# Reading a minibinder interface, swap by swap

The starting design is an 87-residue minibinder that sits against a mostly helical surface of a DinB-like domain-containing protein from Acidobacteriota. All structures and binding outcomes here are computed predictions, not assay results.

Target sequence: MSLRALTELLRGKGAHADPLACVEDISAELAARQVAGFPHSIGQIVFHMNYWMNYDLRRMQGERPKYPEHNAESFPAAPSPADAEEWDRLRRDFAWFLAEHARLAGSSRAELEHEIEPMHERHRELAATLEAMLWQTVAHNSYHVGQIAMIRRALGAWPPRAGGDTW

Starting design: GLSELEKQMKKYFEKNGQDKYFDKLLGKPAPSGKYSKKKIKRRFKKLAKEAKSKEELEIIEQAYDAIYRPLIYSGDFLPDSEETDDD

Here is the predicted structure of the unmutated complex.
């Protein structure tokens, strides 16, 4: 698998709309809206993606952060974003985490093949490589960007200004 | 723990040349080991208002993000119910 494919798919190239584009052109009010049939607002989903990218970066750097006891801990307890300032922060952090993952995707083959200790036995039996964790981030974020796209469609706010085409 | 998080933040600041704002922004944790979101934001706003150039403001903003980011996504802020307005 090409390292270029990993870097490109972090931004959805060839598969779906750019994750950053999907959150760029909506207001904090729209991002906070709860839509029937969706358990989380766009803001809560962005927080959730940032949560796991942060967790994974800590593991990739050799830390062993405690795994959350419940999935709910990976989402904000309150409606999100609370205001425009929080929405700007969520998006800056999202861009920052994606850029850090892209930087790590540019690592040498030896670094990409380096095994990272599992955080909790019940979740992983074997250490995953740095590269494997980066691909997991791609898959996880793509899943949630799909949810964001569906929420935006339900709100009549599709496509993003930068475009929603996969071609 | 939190001491590991503080070590990571200090290492980041030394690497990026933003270390002069670290102690001014972070402050001391509560007895629980968690940090006050309100106090850090207040210190940030004060530093930003006192910034003498656009370049200094950008460095302060980057330092704020570098402190805030690991705290918010690792659950290291005090819950709103434990925040105080003293200060």
């Amino acid at each position: 698998m090409s390292l270029r494919a990993l870097t490109e798919l972090l931004r959805g190239k060839g598969a779906h709309a750019d994750p950053l584009a999907c959150v760029e052109d909506i207001s904090a009010e729209l991002a906070a809206r709860q839509v029937a049939g969706f358990p989380h607002s766009i803001g809560q989903i962005v927080f959730h993606m940032n949560y796991w990218m942060n967790y994974d970066l800590r593991r990739m750097q050799g830390e062993r952060p405690k795994y959350p006891e419940h999935n709910a801990e990976s989402f904000p307890a309150a409606p999100s974003p609370a205001d425009a300032e929080e929405w700007d922060r969520l998006r800056r952090d999202f861009a920052w985490f994606l850029a850090e993952h892209a930087r790590l995707a540019g690592s040498s083959r030896a670094e990409l093949e380096h095994e990272i200790e599992p955080m909790h036995e019940r979740h992983r039996e074997l250490a995953a490589t740095l590269e494997a964790m980066l691909w997991q981030t791609v898959a996880h974020n793509s899943y949630h960007v799909g949810q964001i796209a569906m929420i935006r469609r339900a709100l009549g706010a599709w496509p993003p200004r930068a475009g929603g085409d996969t071609w | 723990g939190l001491s590991e998080l503080e070590k990571q933040m200090k290492k980041y600041f030394e690497k990026n040349g933003q270390d002069k704002y670290f102690d001014k922004l972070l402050g001391k944790p509560a007895p629980s080991g968690k940090y006050s979101k309100k106090k850090i934001k207040r210190r940030f706003k004060k530093l930003a208002k006192e910034a003498k150039s656009k370049e200094e403001l950008e460095i302060i903003e980057q330092a704020y993000d570098a402190i805030y980011r690991p705290l918010i996504y690792s659950g290291d802020f005090l819950p709103d119910s434990e925040e105080t307005d003293d200060d």

The binder's fourth helix makes most of the contact. Its Tyr73 nestles among the target's Phe47, Asn50, Tyr51, Asn54, Leu90, Asp93 and Phe97, hydrogen-bonding to Asn50 and Asp93. Binder Arg69 lies against target Trp96 and Phe97 and pairs with Asp93, while binder Asp65 forms salt bridges with target Arg89 and Arg92. From the first helix, Gln8 hydrogen-bonds to target Gln61.

Each candidate is compared with the parent sequence, the best design so far. Swaps always refer to the binder.

## 1. Positions 64, 68 and 73

Suppose someone swaps Tyr64 to His, Tyr68 to Phe and Tyr73 to Met. Is that an upgrade for binding? No, a large predicted downgrade, with no reliable placement on the target. In the parent, Tyr64 grazes target Arg89 and Tyr68 rests on it. Tyr73 has the most to lose, since methionine lacks its ring and hydroxyl, but the effects cannot be separated.

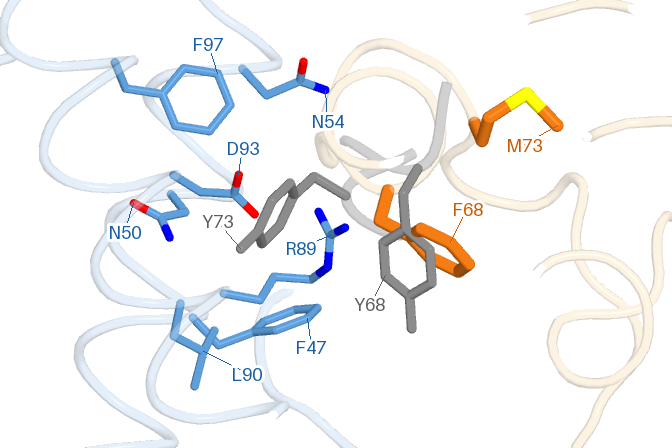
Tyr73 to Met and Tyr68 to Phe, overlaid on the parent's pose, with old side chains gray, new ones orange and target residues, including Phe47, Arg89 and Asp93, blue. Only one of the repeated predictions is pictured each time, with dashes for its possible hydrogen bonds; the text goes by what most predictions agree on, which may be fewer bonds.

## 2. Positions 8, 41 and 65

Will Gln8 to His, Lys41 to Tyr and Asp65 to Gln let the binder engage more strongly? No, less strongly, the prediction says. His8 keeps a hydrogen bond to target Gln61 and adds one to Glu63. However, the neutral replacements forfeit Lys41's salt bridge to target Glu85 and Asp65's to Arg89 and Arg92, which probably outweighs that gain.

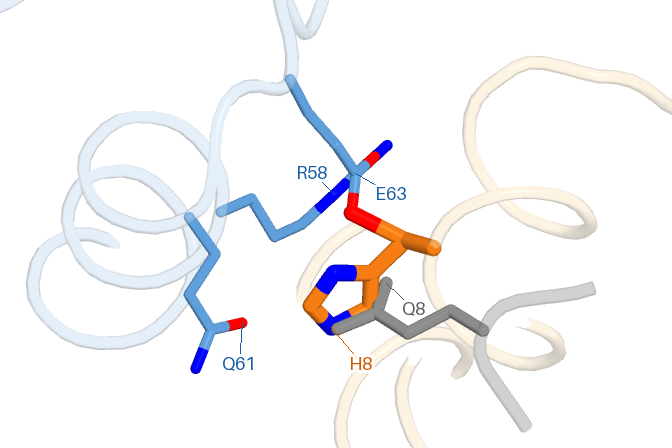
Gln8 to His, with target Arg58, Gln61 and Glu63.

## 3. Positions 73 and 74

Is binding lost with Tyr73 to Phe and Ser74 to Leu? Yes, predicted binding declines sharply, and the pose becomes uncertain. Both swaps remove a hydroxyl: Tyr73's bonds to target Asn50 and Asp93, Ser74's to Asn54 and Arg58. A ring alone may not satisfy this polar patch, though leucine's bulk could also be responsible.

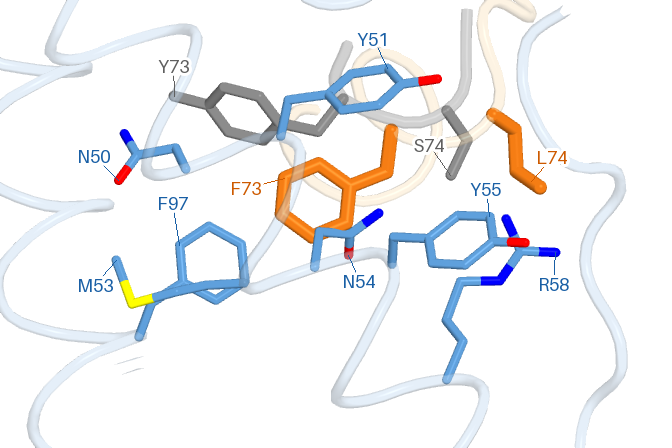
Tyr73 to Phe and Ser74 to Leu, overlaid on the parent's pose near target Asn50, Asn54 and Arg58.

## 4. Positions 8 and 12

Suppose Gln8 goes to Tyr and Tyr12 to Phe. Would that be an upgrade? Yes, a predicted upgrade. Tyr8 trades the hydrogen bond with target Gln61 for one with Asn54 and lies along Leu57, Arg58 and Gln61. Where Tyr12 had no lasting contact, Phe12 meets target Gln61, Trp96 and Glu100. Both rings plausibly help by covering more surface, and this candidate becomes the parent sequence.

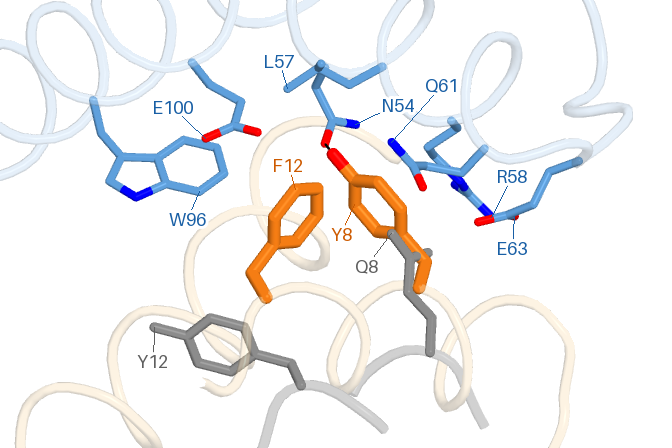
Gln8 to Tyr and Tyr12 to Phe, with target Asn54, Leu57, Gln61 and Trp96.

## 5. Positions 2 and 8

Will Leu2 to Met and Tyr8 to Gln strengthen engagement? No, the modelled binding is weaker. Position 2 stays off the target either way. Gln8 only brushes target Gln61 and Glu63, and binder Phe12 loses Trp96 and Glu100. In this parent, Tyr8 seems to help seat the first helix.

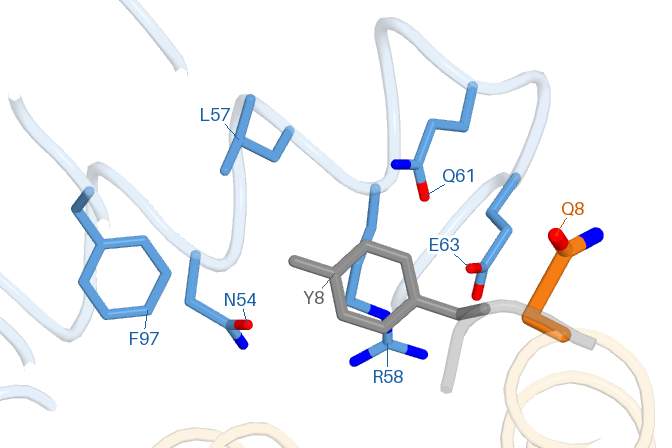
Tyr8 to Gln, with target Asn54, Leu57, Arg58 and Gln61.

## 6. Positions 73 and 76

Is binding lost with Tyr73 to Gln and Asp76 to Arg? Yes, it is predicted to fall steeply, with no dependable pose. Glutamine can hydrogen-bond but lacks the broad face that Tyr73 offers target Phe47, Tyr51 and Phe97. Asp76, in a loop, skims target Arg58, so arginine there might add repulsion.

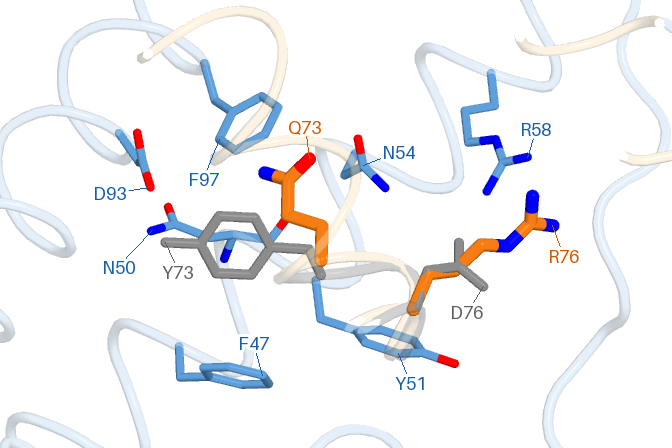
Tyr73 to Gln and Asp76 to Arg, overlaid on the parent's pose near target Tyr51, Arg58 and Phe97.

## 7. Positions 12 and 73

Would swapping Phe12 to Gln and Tyr73 to Asn be an upgrade? No, a major computed downgrade that leaves the binder's position unresolved. Small polar groups replace the ring beside target Trp96 and the ring beside Phe47 and Phe97. Either loss of hydrophobic surface could explain the result.

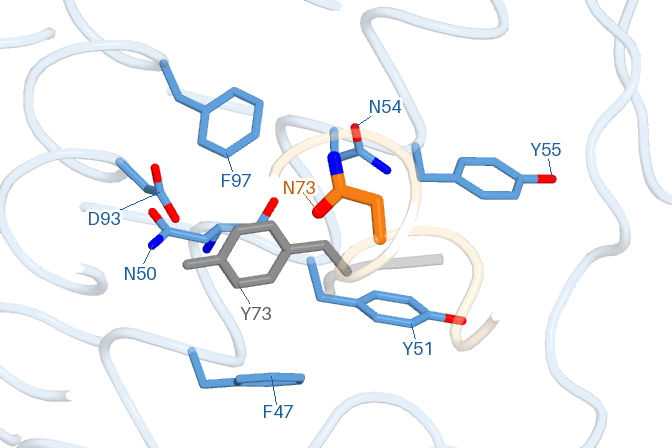
Tyr73 to Asn, overlaid on the parent's pose among target Phe47, Asn50, Asp93 and Phe97.

## 8. Positions 4 and 73

Will Glu4 to His and Tyr73 to Val tighten the binder's hold? No, the predicted hold is far weaker, and no convincing pose emerges. Removing Glu4 should ease a like-charge encounter with target Glu63. Valine, however, is short and nonpolar, so it probably neither fills Tyr73's space nor satisfies target Asn50 and Asp93.

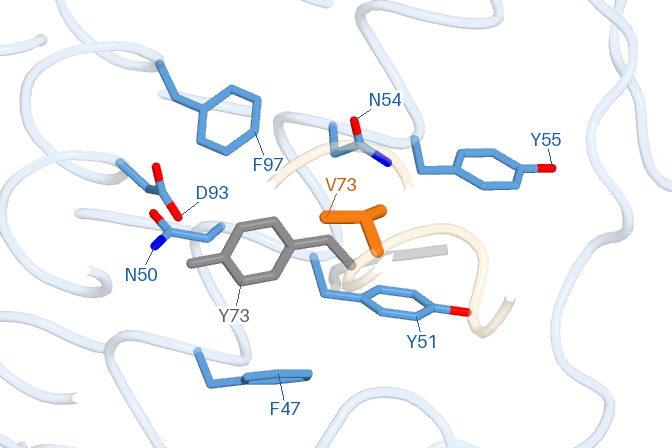
Tyr73 to Val, overlaid on the parent's pose among target Asn50, Tyr51, Asp93 and Phe97.

## 9. Positions 8, 68 and 69

Is binding lost with Tyr8 to Asn, Tyr68 to Thr and Arg69 to Phe? Yes, modelled binding drops heavily, without a trustworthy pose. The rings against target Leu57 and Arg89 both disappear. Arg69 sits near the like-charged target Arg89, but it also lies against the acidic Asp93, which phenylalanine cannot complement. Any of these swaps may contribute.

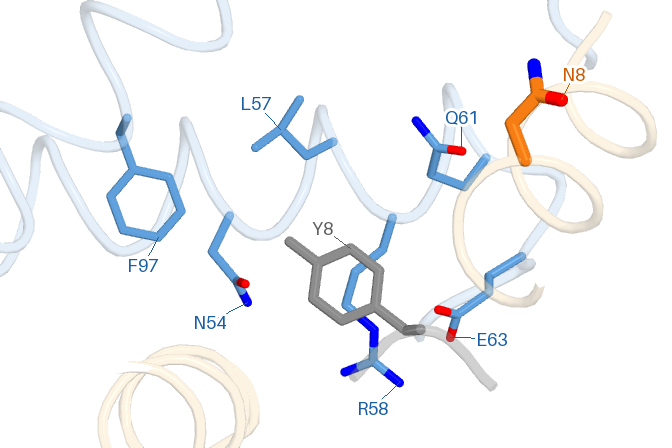
Tyr8 to Asn, overlaid on the parent's pose near target Asn54, Leu57 and Gln61.

## 10. Positions 65 and 73

Suppose someone swaps Asp65 to Asn and Tyr73 to Gln. Is that an upgrade? No, a severe predicted downgrade, with the placement in doubt. Asparagine keeps aspartate's shape but drops the charge that pairs with target Arg89 and Arg92. Gln73 now appears in another failing combination, which points toward the missing tyrosine without isolating it.

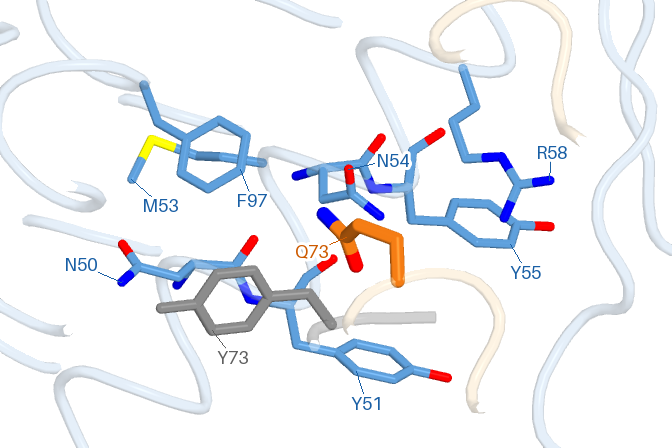
Tyr73 to Gln, overlaid on the parent's pose near target Asn50, Tyr51 and Phe97.

## 11. Positions 11 and 69

Will Lys11 to Asn and Arg69 to Tyr let the binder engage more strongly? No, far less strongly in the prediction, which settles on no clear pose. Lys11 leans on target Gln61, and asparagine has less reach. Tyrosine might seem suited to target Trp96 and Phe97, but arginine's flexible chain can lie along those rings while bringing positive charge toward Asp93.

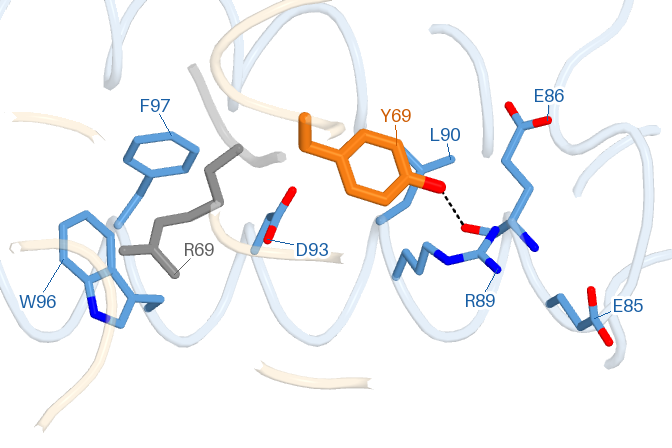
Arg69 to Tyr, with target Arg89, Asp93, Trp96 and Phe97.

## 12. Positions 5, 8 and 72

Is binding lost with Leu5 to Ala, Tyr8 to Ala and Ile72 to Pro? Yes, computed binding declines greatly, and the pose is unreliable. The alanines strip away side chains facing target Arg58. Ile72 rests against target Phe47, and proline, lacking a backbone NH, could distort the helix right beside binder Tyr73.

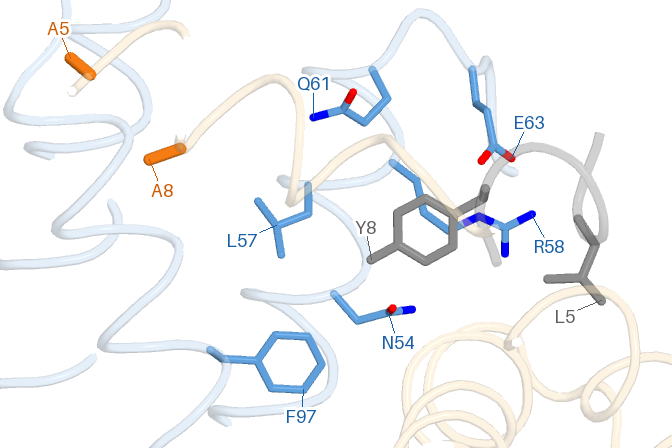
Tyr8 to Ala and Leu5 to Ala, overlaid on the parent's pose near target Leu57, Arg58 and Glu63.

## 13. Positions 70 and 76

Would swapping Pro70 to Tyr and Asp76 to Glu be an upgrade? Yes, an upgrade by prediction. Pro70 only grazes target Asn54, whereas Tyr70 lies against Arg58 and Glu63 and hydrogen-bonds to both. Glu76 gives up a faint contact with target Arg58, so the tyrosine is the likelier contributor. Removing proline may also steady the helix. Both swaps enter the parent sequence.

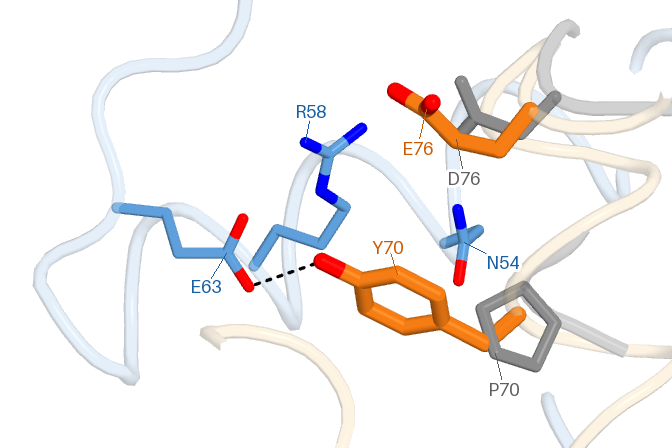
Pro70 to Tyr and Asp76 to Glu, with target Asn54, Arg58 and Glu63.

## 14. Positions 8, 11 and 13

Will Tyr8 to Gln, Lys11 to Glu and Phe13 to Leu strengthen engagement? Yes, the modelled binding is stronger. Position 8 moves from target Leu57 and Gln61 to Glu63, position 11 lets go of Gln61, and position 13 stays off the target. Binder Phe12 leaves Glu100 but gains Arg58, and binder Lys15 picks up Gln61.

These contacts do not fully explain the gain. Gln8 belongs to a weaker design in candidate 5, so context apparently matters: perhaps Tyr70 now makes the ring at position 8 dispensable. All three swaps carry forward.

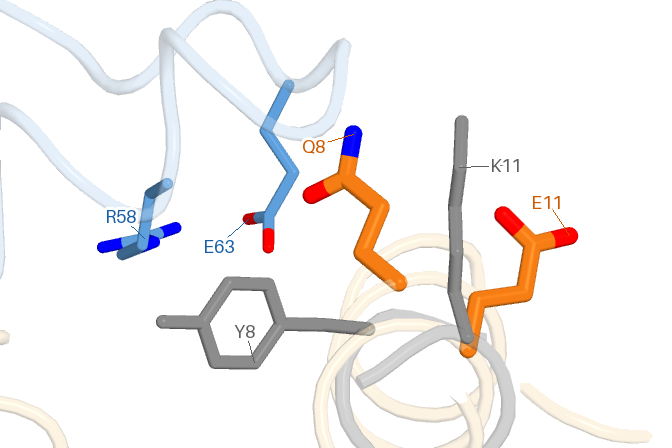
Tyr8 to Gln and Lys11 to Glu near target Arg58 and Glu63, with the parent overlaid on the candidate's pose.

## 15. Positions 15 and 69

Is binding lost with Lys15 to Leu and Arg69 to His? Yes, predicted binding declines substantially. Leu15 loses lysine's contact with target Gln61, including a hydrogen bond to its backbone. His69 still touches target Trp96 and Phe97 and hydrogen-bonds to Asp93, but is shorter and usually neutral. Although binder Gln8 gains a bond to target Arg58, Tyr70 loses its own, and Phe12 leaves Leu57 and Arg58, suggesting a wider loosening.

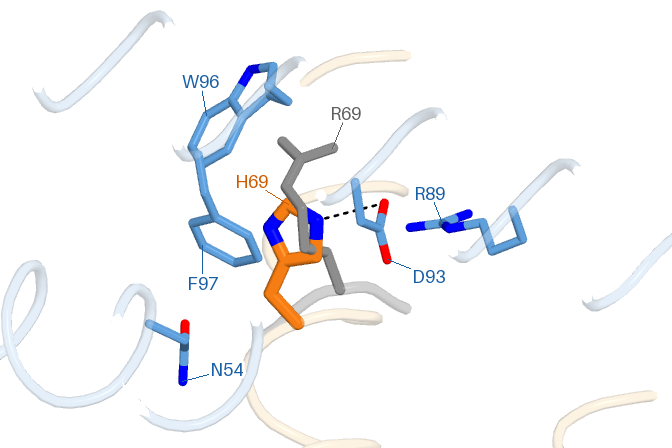
Arg69 to His, with target Asp93, Trp96 and Phe97.

## 16. Positions 16 and 70

Suppose Asn16 goes to Thr and Tyr70 to His. Is that an upgrade? No, a large modelled downgrade. Thr16 drops asparagine's contact with target Trp96. His70 still touches target Arg58 but makes neither of tyrosine's hydrogen bonds, probably for lack of reach. Binder Phe12 also comes away from target Leu57, Arg58 and Gln61.

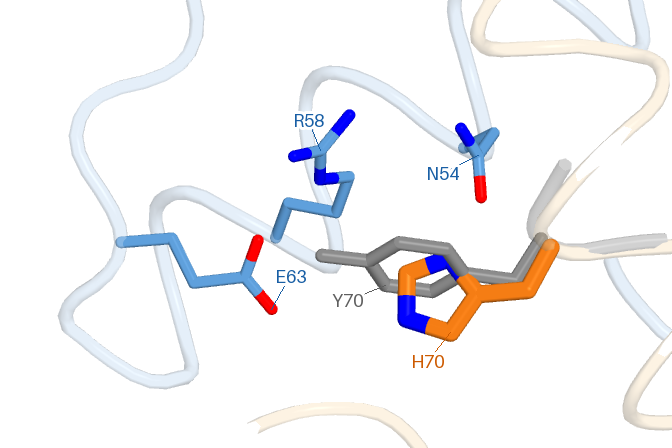
Tyr70 to His, with target Asn54, Arg58 and Glu63.

## 17. Positions 41, 69 and 70

Will Lys41 to Leu, Arg69 to Ile and Tyr70 to Phe let the binder engage more strongly? No, much less strongly by prediction, with no credible pose. The swaps remove the salt bridge to target Glu85, the positive charge beside Asp93 and the hydroxyl facing Arg58 and Glu63. Hydrophobic bulk seems a poor substitute for these polar partners.

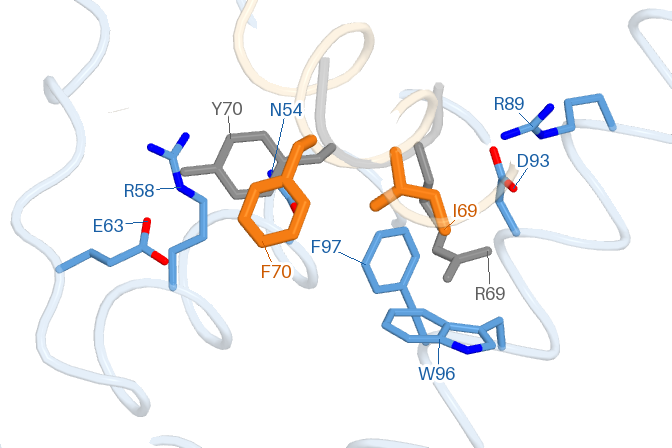
Arg69 to Ile and Tyr70 to Phe, overlaid on the parent's pose near target Arg58, Glu63, Asp93 and Trp96.

## What this target wants

Candidate 14 is the best overall, with a confidently modelled interface and far better predicted binding than the start. It carries Lys11 to Glu, Tyr12 to Phe, Phe13 to Leu, Pro70 to Tyr and Asp76 to Glu, while position 8 is back to Gln.

Final design: GLSELEKQMKEFLEKNGQDKYFDKLLGKPAPSGKYSKKKIKRRFKKLAKEAKSKEELEIIEQAYDAIYRYLIYSGEFLPDSEETDDD

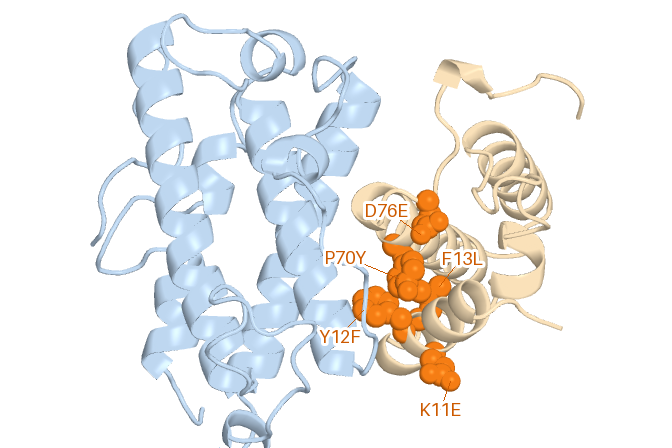
The whole final complex, with the target pale blue, the binder pale orange and side chains that differ from the start as orange spheres.

Because every candidate combines swaps, individual preferences remain inferences. The predictions favor a fourth helix centered on Tyr73, with its ring among target Phe47, Tyr51 and Phe97 and its hydroxyl toward Asn50 and Asp93. Around it, they favor a long, positive Arg69 across target Asp93, Trp96 and Phe97, a Tyr70 that reaches Arg58 and Glu63, and a small, polar Ser74 for Asn54 and Arg58. Binder Tyr68 and Ile72 add packing against target Arg89 and Phe47.

On the first helix, the predictions favor an aromatic Phe12 against target Leu57, Arg58 and Trp96, supported by Lys15 at Gln61 and Asn16 at Trp96. Position 8 depends on its surroundings. Complementary charges complete the interface, with binder Asp65 facing target Arg89 and Arg92 and binder Lys41 facing Glu85.

The predictions discourage neutralizing those pairs, putting proline at position 72 and, above all, replacing Tyr73, Arg69 or Tyr70. They favor side chains that both cover this surface and satisfy its polar groups.